Side-chain changes in a nanobody against an archaeal AsnC/Lrp ligand-binding domain protein

The target was the transcription regulator AsnC/Lrp ligand binding domain-containing protein from Candidatus Woesearchaeota.

Target sequence: MLEKLIEVKKMNAYVLLSLVDASEREILNEFLDMPEVEDAHILFGEWDLILKIKGENPDAIATFVMDKVRKRDGVELTSTLIVAK

Starting nanobody, numbered sequentially along the chain: QVQLVESGGGSVQAGGSLRLSCAASGSGFRPYIMGWYRQAPGKQRELVAAISDSGSTKYADFVKGRFTISRDNAKNTVYLQMNSLKPEDTAVYYCKAIAVSLADPFYYRAYWGQGTQVTVSS

Co-folded model of the target and the binder:
Amino acid sequence: MLEKLIEVKKMNAYVLLSLVDASEREILNEFLDMPEVEDAHILFGEWDLILKIKGENPDAIATFVMDKVRKRDGVELTSTLIVAK
Amino acid sequence: QVQLVESGGGSVQAGGSLRLSCAASGSGFRPYIMGWYRQAPGKQRELVAAISDSGSTKYADFVKGRFTISRDNAKNTVYLQMNSLKPEDTAVYYCKAIAVSLADPFYYRAYWGQGTQVTVSS
Repeated sequence: MLEKLIEVKKMNAYVLLSLVDASEREILNEFLDMPEVEDAHILFGEWDLILKIKGENPDAIATFVMDKVRKRDGVELTSTLIVAK
Repeated sequence: QVQLVESGGGSVQAGGSLRLSCAASGSGFRPYIMGWYRQAPGKQRELVAAISDSGSTKYADFVKGRFTISRDNAKNTVYLQMNSLKPEDTAVYYCKAIAVSLADPFYYRAYWGQGTQVTVSS
């Protein structure tokens, strides 16, 4: 019987952001510099940005959002959506 | 989709120099910001230098004037001239591009190269 190799599978999440008194392009660039952030989209409407991010598990994603996204001056609200498999 | 191909890595004695190159190819996206990150074993990947399509540059503090980033927009290629290399510069160096979609100017995506090894021996 062949034993399966342990694979580290990263999970995806989407983070919606609303901004206040901030340049959308500058904040987008700053987040896209972070290895966790794969892509981003400028939005029209209630939310201003959506980020696609990768993390090891839900706790890693939550930590990234709390420590790196929500702490950025100009980020007002965030909503994190974990991708269903 | 954008592909990034690094070249110019290798082994060098302390005090030596290397020049890294990274060419972006593909379609549907235009590289907007390009740069270099590095990762040593057991460490987190960290910014080395970045350059925008207008030529604005950003360097990590540890560079201290030893490295120079430059860019050829016509070739979508970024270069890192690395001088006065130290053993602590030993790492895998990754090219990175932030690119904007040609079809949707509000959509941005990060692309990474495969990495190129730089080894500096004392």

All structures and shifts in binding described here were computed, and none was observed experimentally.

Predicted affinity following K96→E turned out far lower than that of the starting design, which served as the template. In the binder's CDR3, K96 had hydrogen-bonded to the backbone of target L32 and D33 and rested against D33. The mutant could not be placed reliably, plausibly because glutamate cannot donate hydrogen bonds to backbone carbonyls and brings a negative charge near an aspartate.

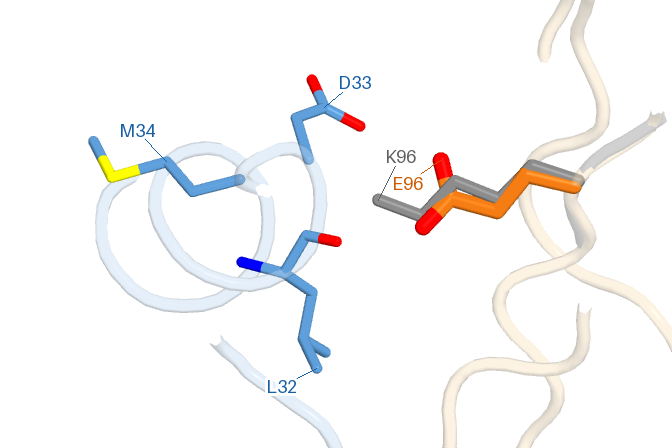
K96→E overlaid on the template's pose near target L32, D33 and M34, with the old side chain gray, the new one orange and target residues blue. Each close-up shows one of several predicted models, with close polar atoms joined by dashes; the discussion ignores those that don't recur across predictions.

Taken alone, Y108→Q was predicted to bind much less tightly than the template. This CDR3 tyrosine had lain against target R25, L28 and L32, hydrogen-bonded to R25 and paired its backbone with A40. No dependable pose emerged, suggesting that glutamine could not replace a ring that covered the leucines while presenting a polar tip.

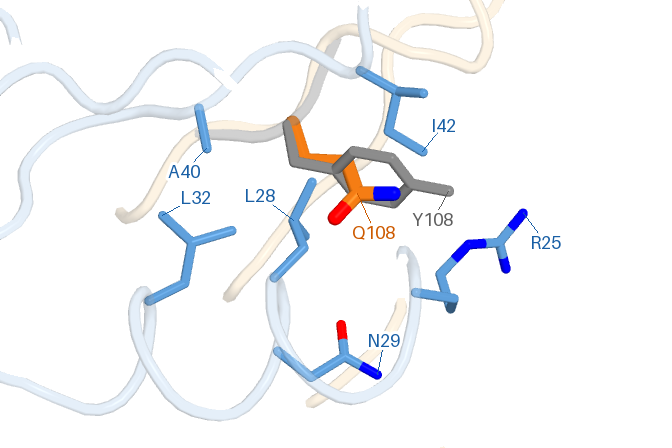
Y108→Q overlaid on the template's pose near target R25, L28, L32 and A40.

Introducing K58→R and F106→N together gave a steep decline in predicted binding. Binder K58, in CDR2, had only grazed target D33, whereas F106, in CDR3, had paired its backbone with target I42 and packed against I42 and F44. The mutant's placement was uncertain, and the loss could not be assigned to either change.

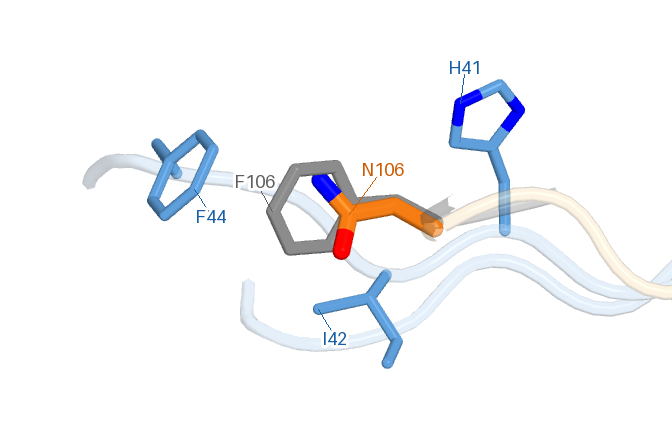
F106→N overlaid on the template's pose near target H41, I42 and F44.

In silico, the affinity of the F106→K, Y108→S mutant fell far below the template's. Both rings were removed, one from target I42 and F44 and the other from R25, L28 and L32, and no convincing complex was found. Serine was probably too small to cover the leucines, although the lysine may also have contributed.

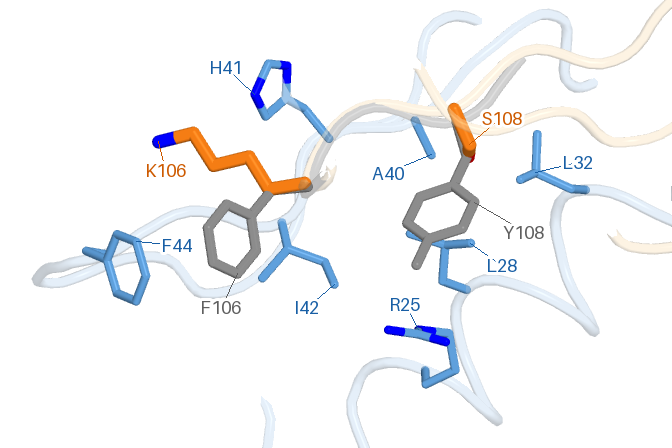
Y108→S and F106→K overlaid on the template's pose near target R25, L28, L32, I42 and F44.

When I33→T and K58→R were introduced, predicted binding improved, and this mutant became the template. Binder I33, in CDR1, had packed against target N29; threonine made no lasting contact, and neighbouring Y32 lost its hydrogen bond to N29. R58, however, formed a salt bridge with target D33, which lysine had scarcely reached. Arginine's longer reach offered a plausible explanation, but K58→R had also been in the unfavourable pairing with F106→N and could not be credited alone.

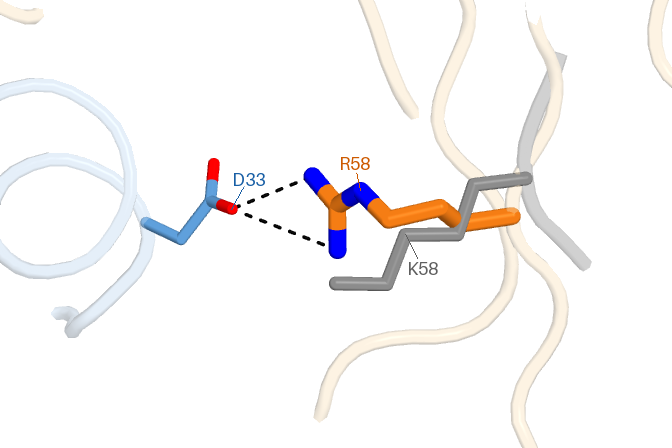
K58→R beside target D33.

Computed affinity following Y32→K and F106→N turned out higher, and both changes were carried forward. Binder Y32 had rested on target N29, while K32 made no persistent contact. N106 gave up the packing on target F44, kept the packing and backbone pairing with I42, and added a hydrogen bond to R25. Nearby, the backbone of binder P105 also bonded to R25, while D104 lost its hydrogen bond to target H41. Since F106→N had earlier accompanied a large loss, its effect apparently depended on the surrounding sequence, here the altered CDR1.

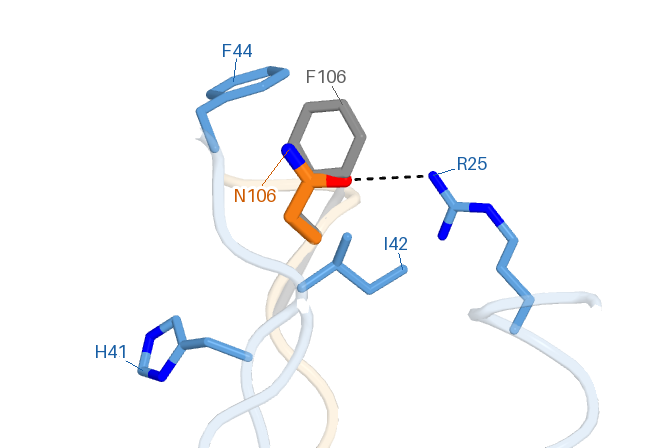
F106→N among target R25, H41, I42 and F44.

The R58→T, D104→L mutant was expected to bind much less tightly than the template. Binder R58 had supplied the salt bridge to target D33, whereas D104, in CDR3, now only brushed target H41. The complex could not be modelled with confidence. A short, neutral threonine cannot form that bridge, which made it the likelier cause, though this was not isolated.

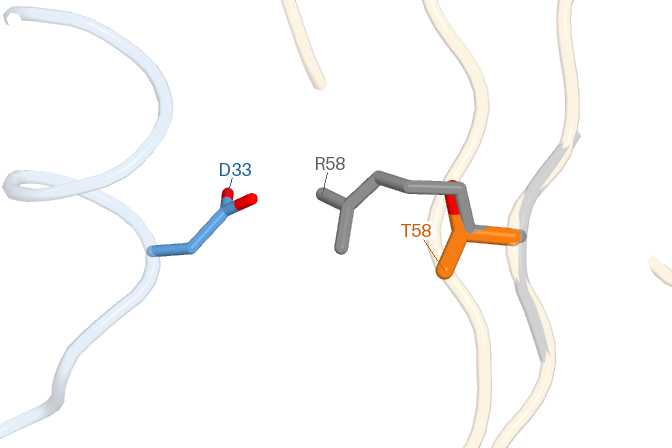
R58→T overlaid on the template's pose beside target D33.

Introducing I98→V and Y107→F, both in CDR3, brought a large decline in computed binding. Binder I98 had packed against target L32 and D33, but valine reached only L32. F107 still lay against target D39 and H41 but lacked the tyrosine's hydrogen bond to D39. A new salt bridge from binder R109 to D39 evidently did not compensate, suggesting that the lost methyl, the lost hydroxyl or both mattered.

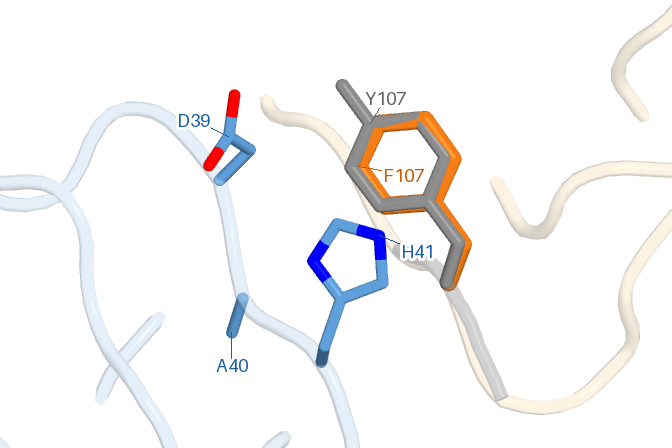
Y107→F near target D39, A40 and H41.

In silico, affinity dropped sharply with Y107→S and A110→V. Binder Y107 had engaged target D39 and H41, and A110, in CDR3, had paired its backbone with target E38. No reliable arrangement was obtained. Serine retains a hydroxyl but lacks the ring that positions it, and a branched valine might have crowded the backbone pairing.

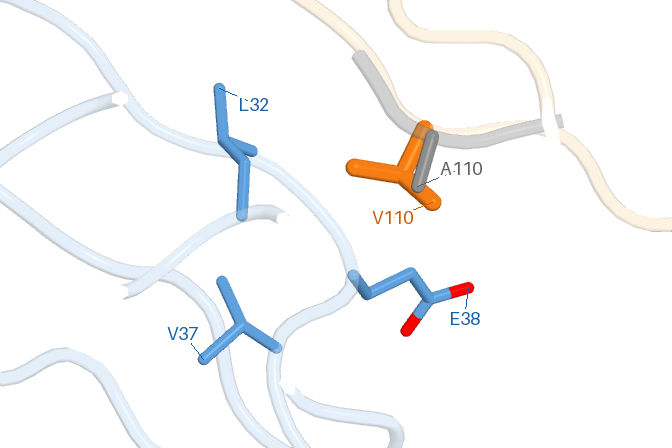
A110→V near target L32, V37 and E38.

When R109→K was introduced, modelled binding improved, and the mutant became the template. This CDR3 arginine had formed a salt bridge with target E38 in the starting design, but by now it merely packed against D39, as lysine also did. Positive charge was preserved beside an acidic stretch of the target, yet the contacts did not explain the gain.

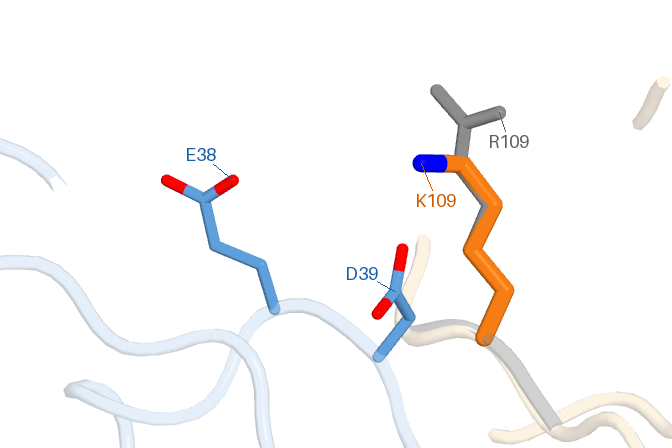
R109→K beside target E38 and D39.

Predicted affinity following N106→D and Y107→T turned out far lower. Binder N106 had contacted target R25 and I42, and Y107 had contacted D39 and H41; the mutant had no well-defined pose. Aspartate might have been expected to suit R25, but any such benefit could have been masked by the loss of the adjacent ring.

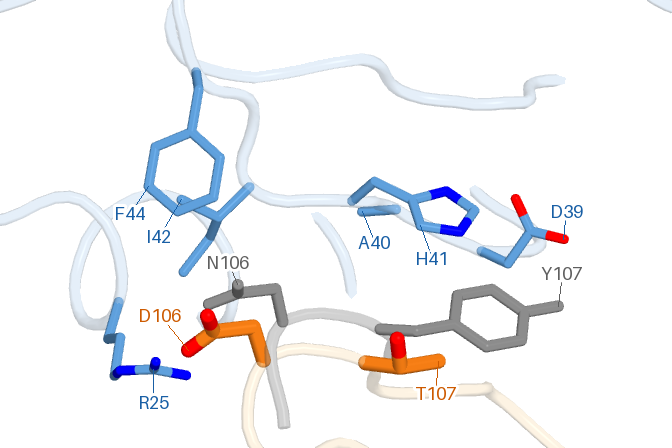
N106→D and Y107→T overlaid on the template's pose near target R25, D39, H41 and I42.

The R58→F, I98→L mutant was predicted to bind far more weakly than the template and could not be positioned with certainty. Phenylalanine removed the charge that had paired with target D33. Leucine kept the size of isoleucine but moved its branch point, possibly spoiling the fit against target L32 and D33.

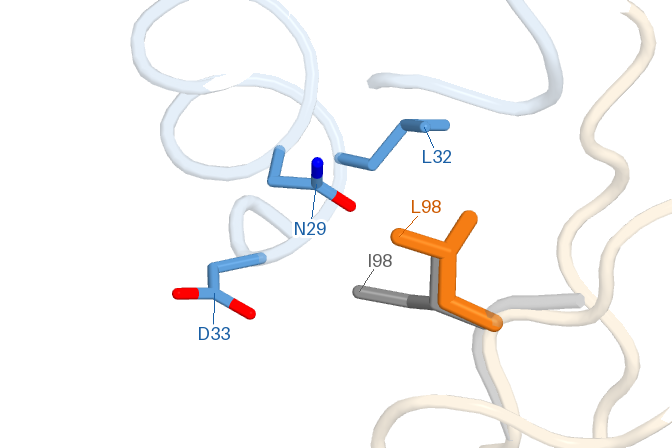
I98→L overlaid on the template's pose near target N29, L32 and D33.

Introducing Y108→F and K109→L produced a large fall in predicted binding, with no trustworthy pose. Phenylalanine could in principle still cover target L28 and L32, but it lacked the hydroxyl for bonding to R25. Leucine removed the positive charge beside target D39. Either loss could have been responsible.

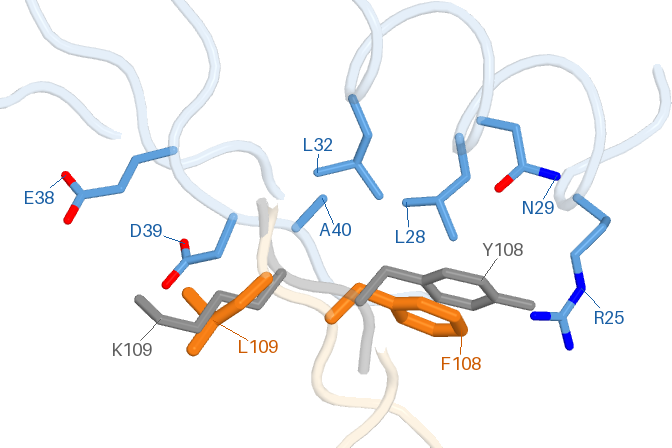
Y108→F and K109→L near target R25, L28, L32, E38 and D39.

In silico, the P105→F, Y107→R mutant fell well below the template in affinity, and its placement was unresolved. The backbone of binder P105 had bonded to target R25, and replacing proline may have loosened CDR3. Arginine offered a charge complementary to target D39, but not the ring that had lain against D39 and H41.

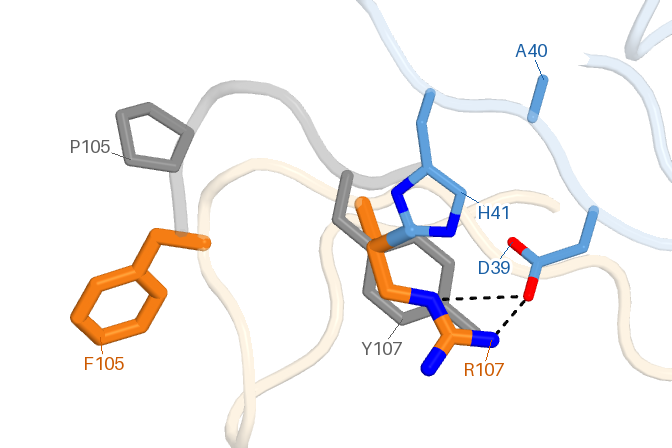
Y107→R and P105→F near target D39, A40 and H41.

When Y108→R and A110→F were introduced, predicted binding was greatly weakened, and no credible complex resulted. Arginine would have brought a positive charge near target R25 and a poor cover for L28 and L32. Phenylalanine added considerable bulk where alanine had paired its backbone with target E38, possibly obstructing that close approach.

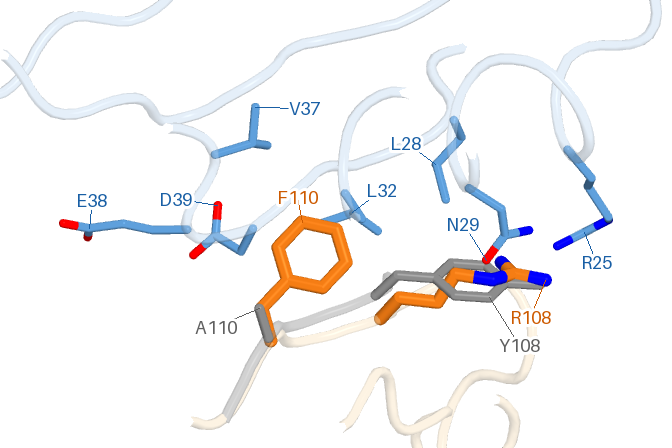
Y108→R and A110→F overlaid on the template's pose near target R25, L28, L32 and E38.

Computed affinity following R58→K and Y107→I turned out much lower, and the pose was left in doubt. The first change restored the lysine that had originally made only marginal contact with target D33. The second substituted a branched aliphatic side chain that could not hydrogen-bond to target D39, so both changes plausibly cost polar contacts.

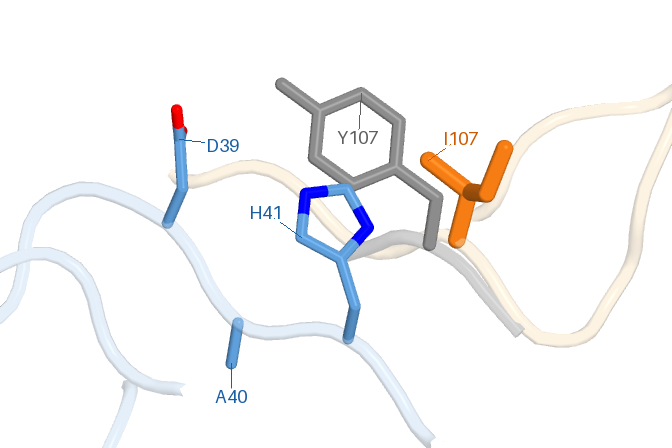
Y107→I near target D39, A40 and H41.

The P105→T, Y108→L mutant was expected to bind far less tightly than the template. Binder T105 preserved the backbone hydrogen bond to target R25, and L108 kept both the packing on L28 and L32 and the backbone pairing with A40. The tyrosine's hydrogen bond to R25 disappeared, however. Hydrophobic cover may therefore have been insufficient, although losing proline's rigidity could also have counted.

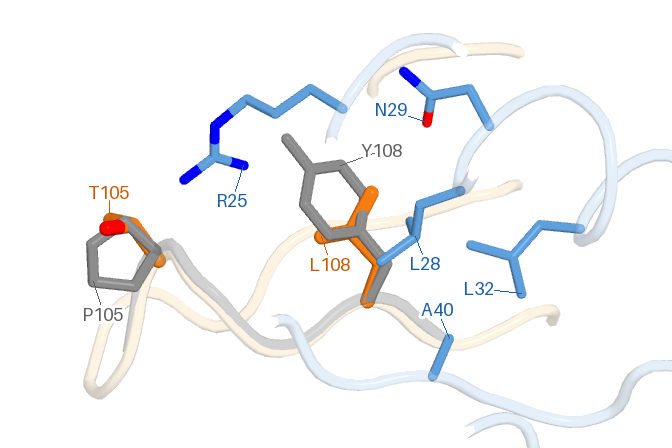
Y108→L and P105→T near target R25, L28, L32 and A40.

Introducing N106→I alone caused a steep decline in modelled binding, and the mutant could not be seated reliably. Asparagine had hydrogen-bonded to target R25, which an isoleucine side chain cannot do. Because phenylalanine had been accommodated here in earlier templates, hydrophobicity itself was an unlikely cause; branching close to the backbone may also have disturbed the pairing with target I42.

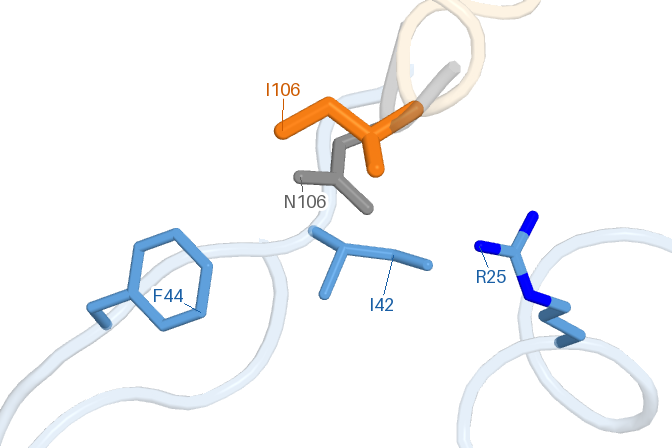
N106→I overlaid on the template's pose near target R25, I42 and F44.

In silico, the affinity of the I98→A mutant declined greatly relative to the template, and no firm pose was found. Isoleucine had filled the space against target L32 and D33, which alanine would leave largely empty. This isolated change, consistent with the valine and leucine mutants, suggested a need for isoleucine's size and perhaps its shape.

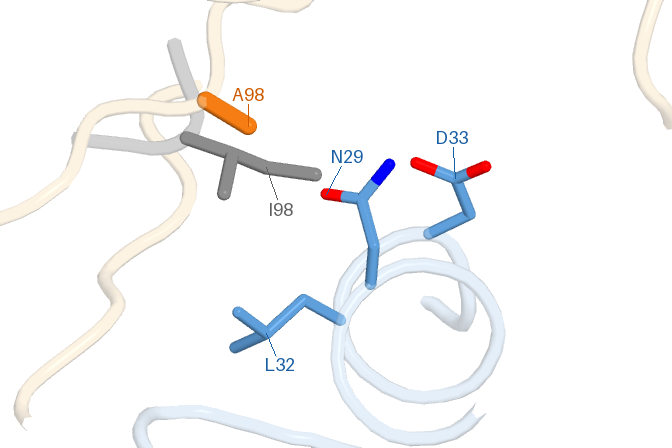
I98→A overlaid on the template's pose near target N29, L32 and D33.

The best design overall was thus the template carrying Y32→K, I33→T, K58→R, F106→N and R109→K. It had a confidently modelled interface and was predicted to bind far better than the starting nanobody.

Final sequence: QVQLVESGGGSVQAGGSLRLSCAASGSGFRPKTMGWYRQAPGKQRELVAAISDSGSTRYADFVKGRFTISRDNAKNTVYLQMNSLKPEDTAVYYCKAIAVSLADPNYYKAYWGQGTQVTVSS

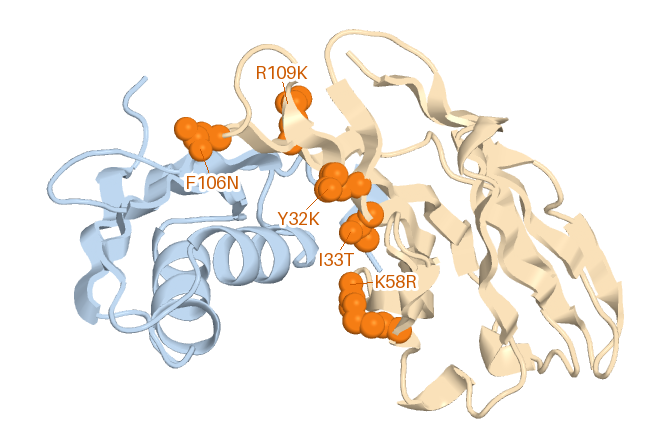
The final complex, with the target pale blue, the binder pale orange and side chains that differ from the start as orange spheres.

The predictions favoured a CDR3 running along the target's strand, with the backbones of binder residues 106, 108 and 110 paired with target I42, A40 and E38. Along it, they preferred tyrosine at 107, against target D39 and H41, and at 108, covering L28 and L32 while bonding to R25. Proline at 105 and, with the altered CDR1, asparagine at 106 also engaged R25. Lysine was preferred to arginine at 109, and alanine remained at 110.

Around target L32 and D33, the predictions favoured lysine at binder position 96, arginine at 58 and isoleucine at 98. Framework Y37 and W112 rested on target P35, with Y37 also bonding to the D33 backbone, but neither was varied. CDR1 contacts with target N29 appeared dispensable. The predictions argued against an acidic residue at 96, a smaller one at 98 and isoleucine at 106. They also disfavoured replacing R58 or either CDR3 contact tyrosine and adding bulk at 110, although most of that evidence came from paired changes.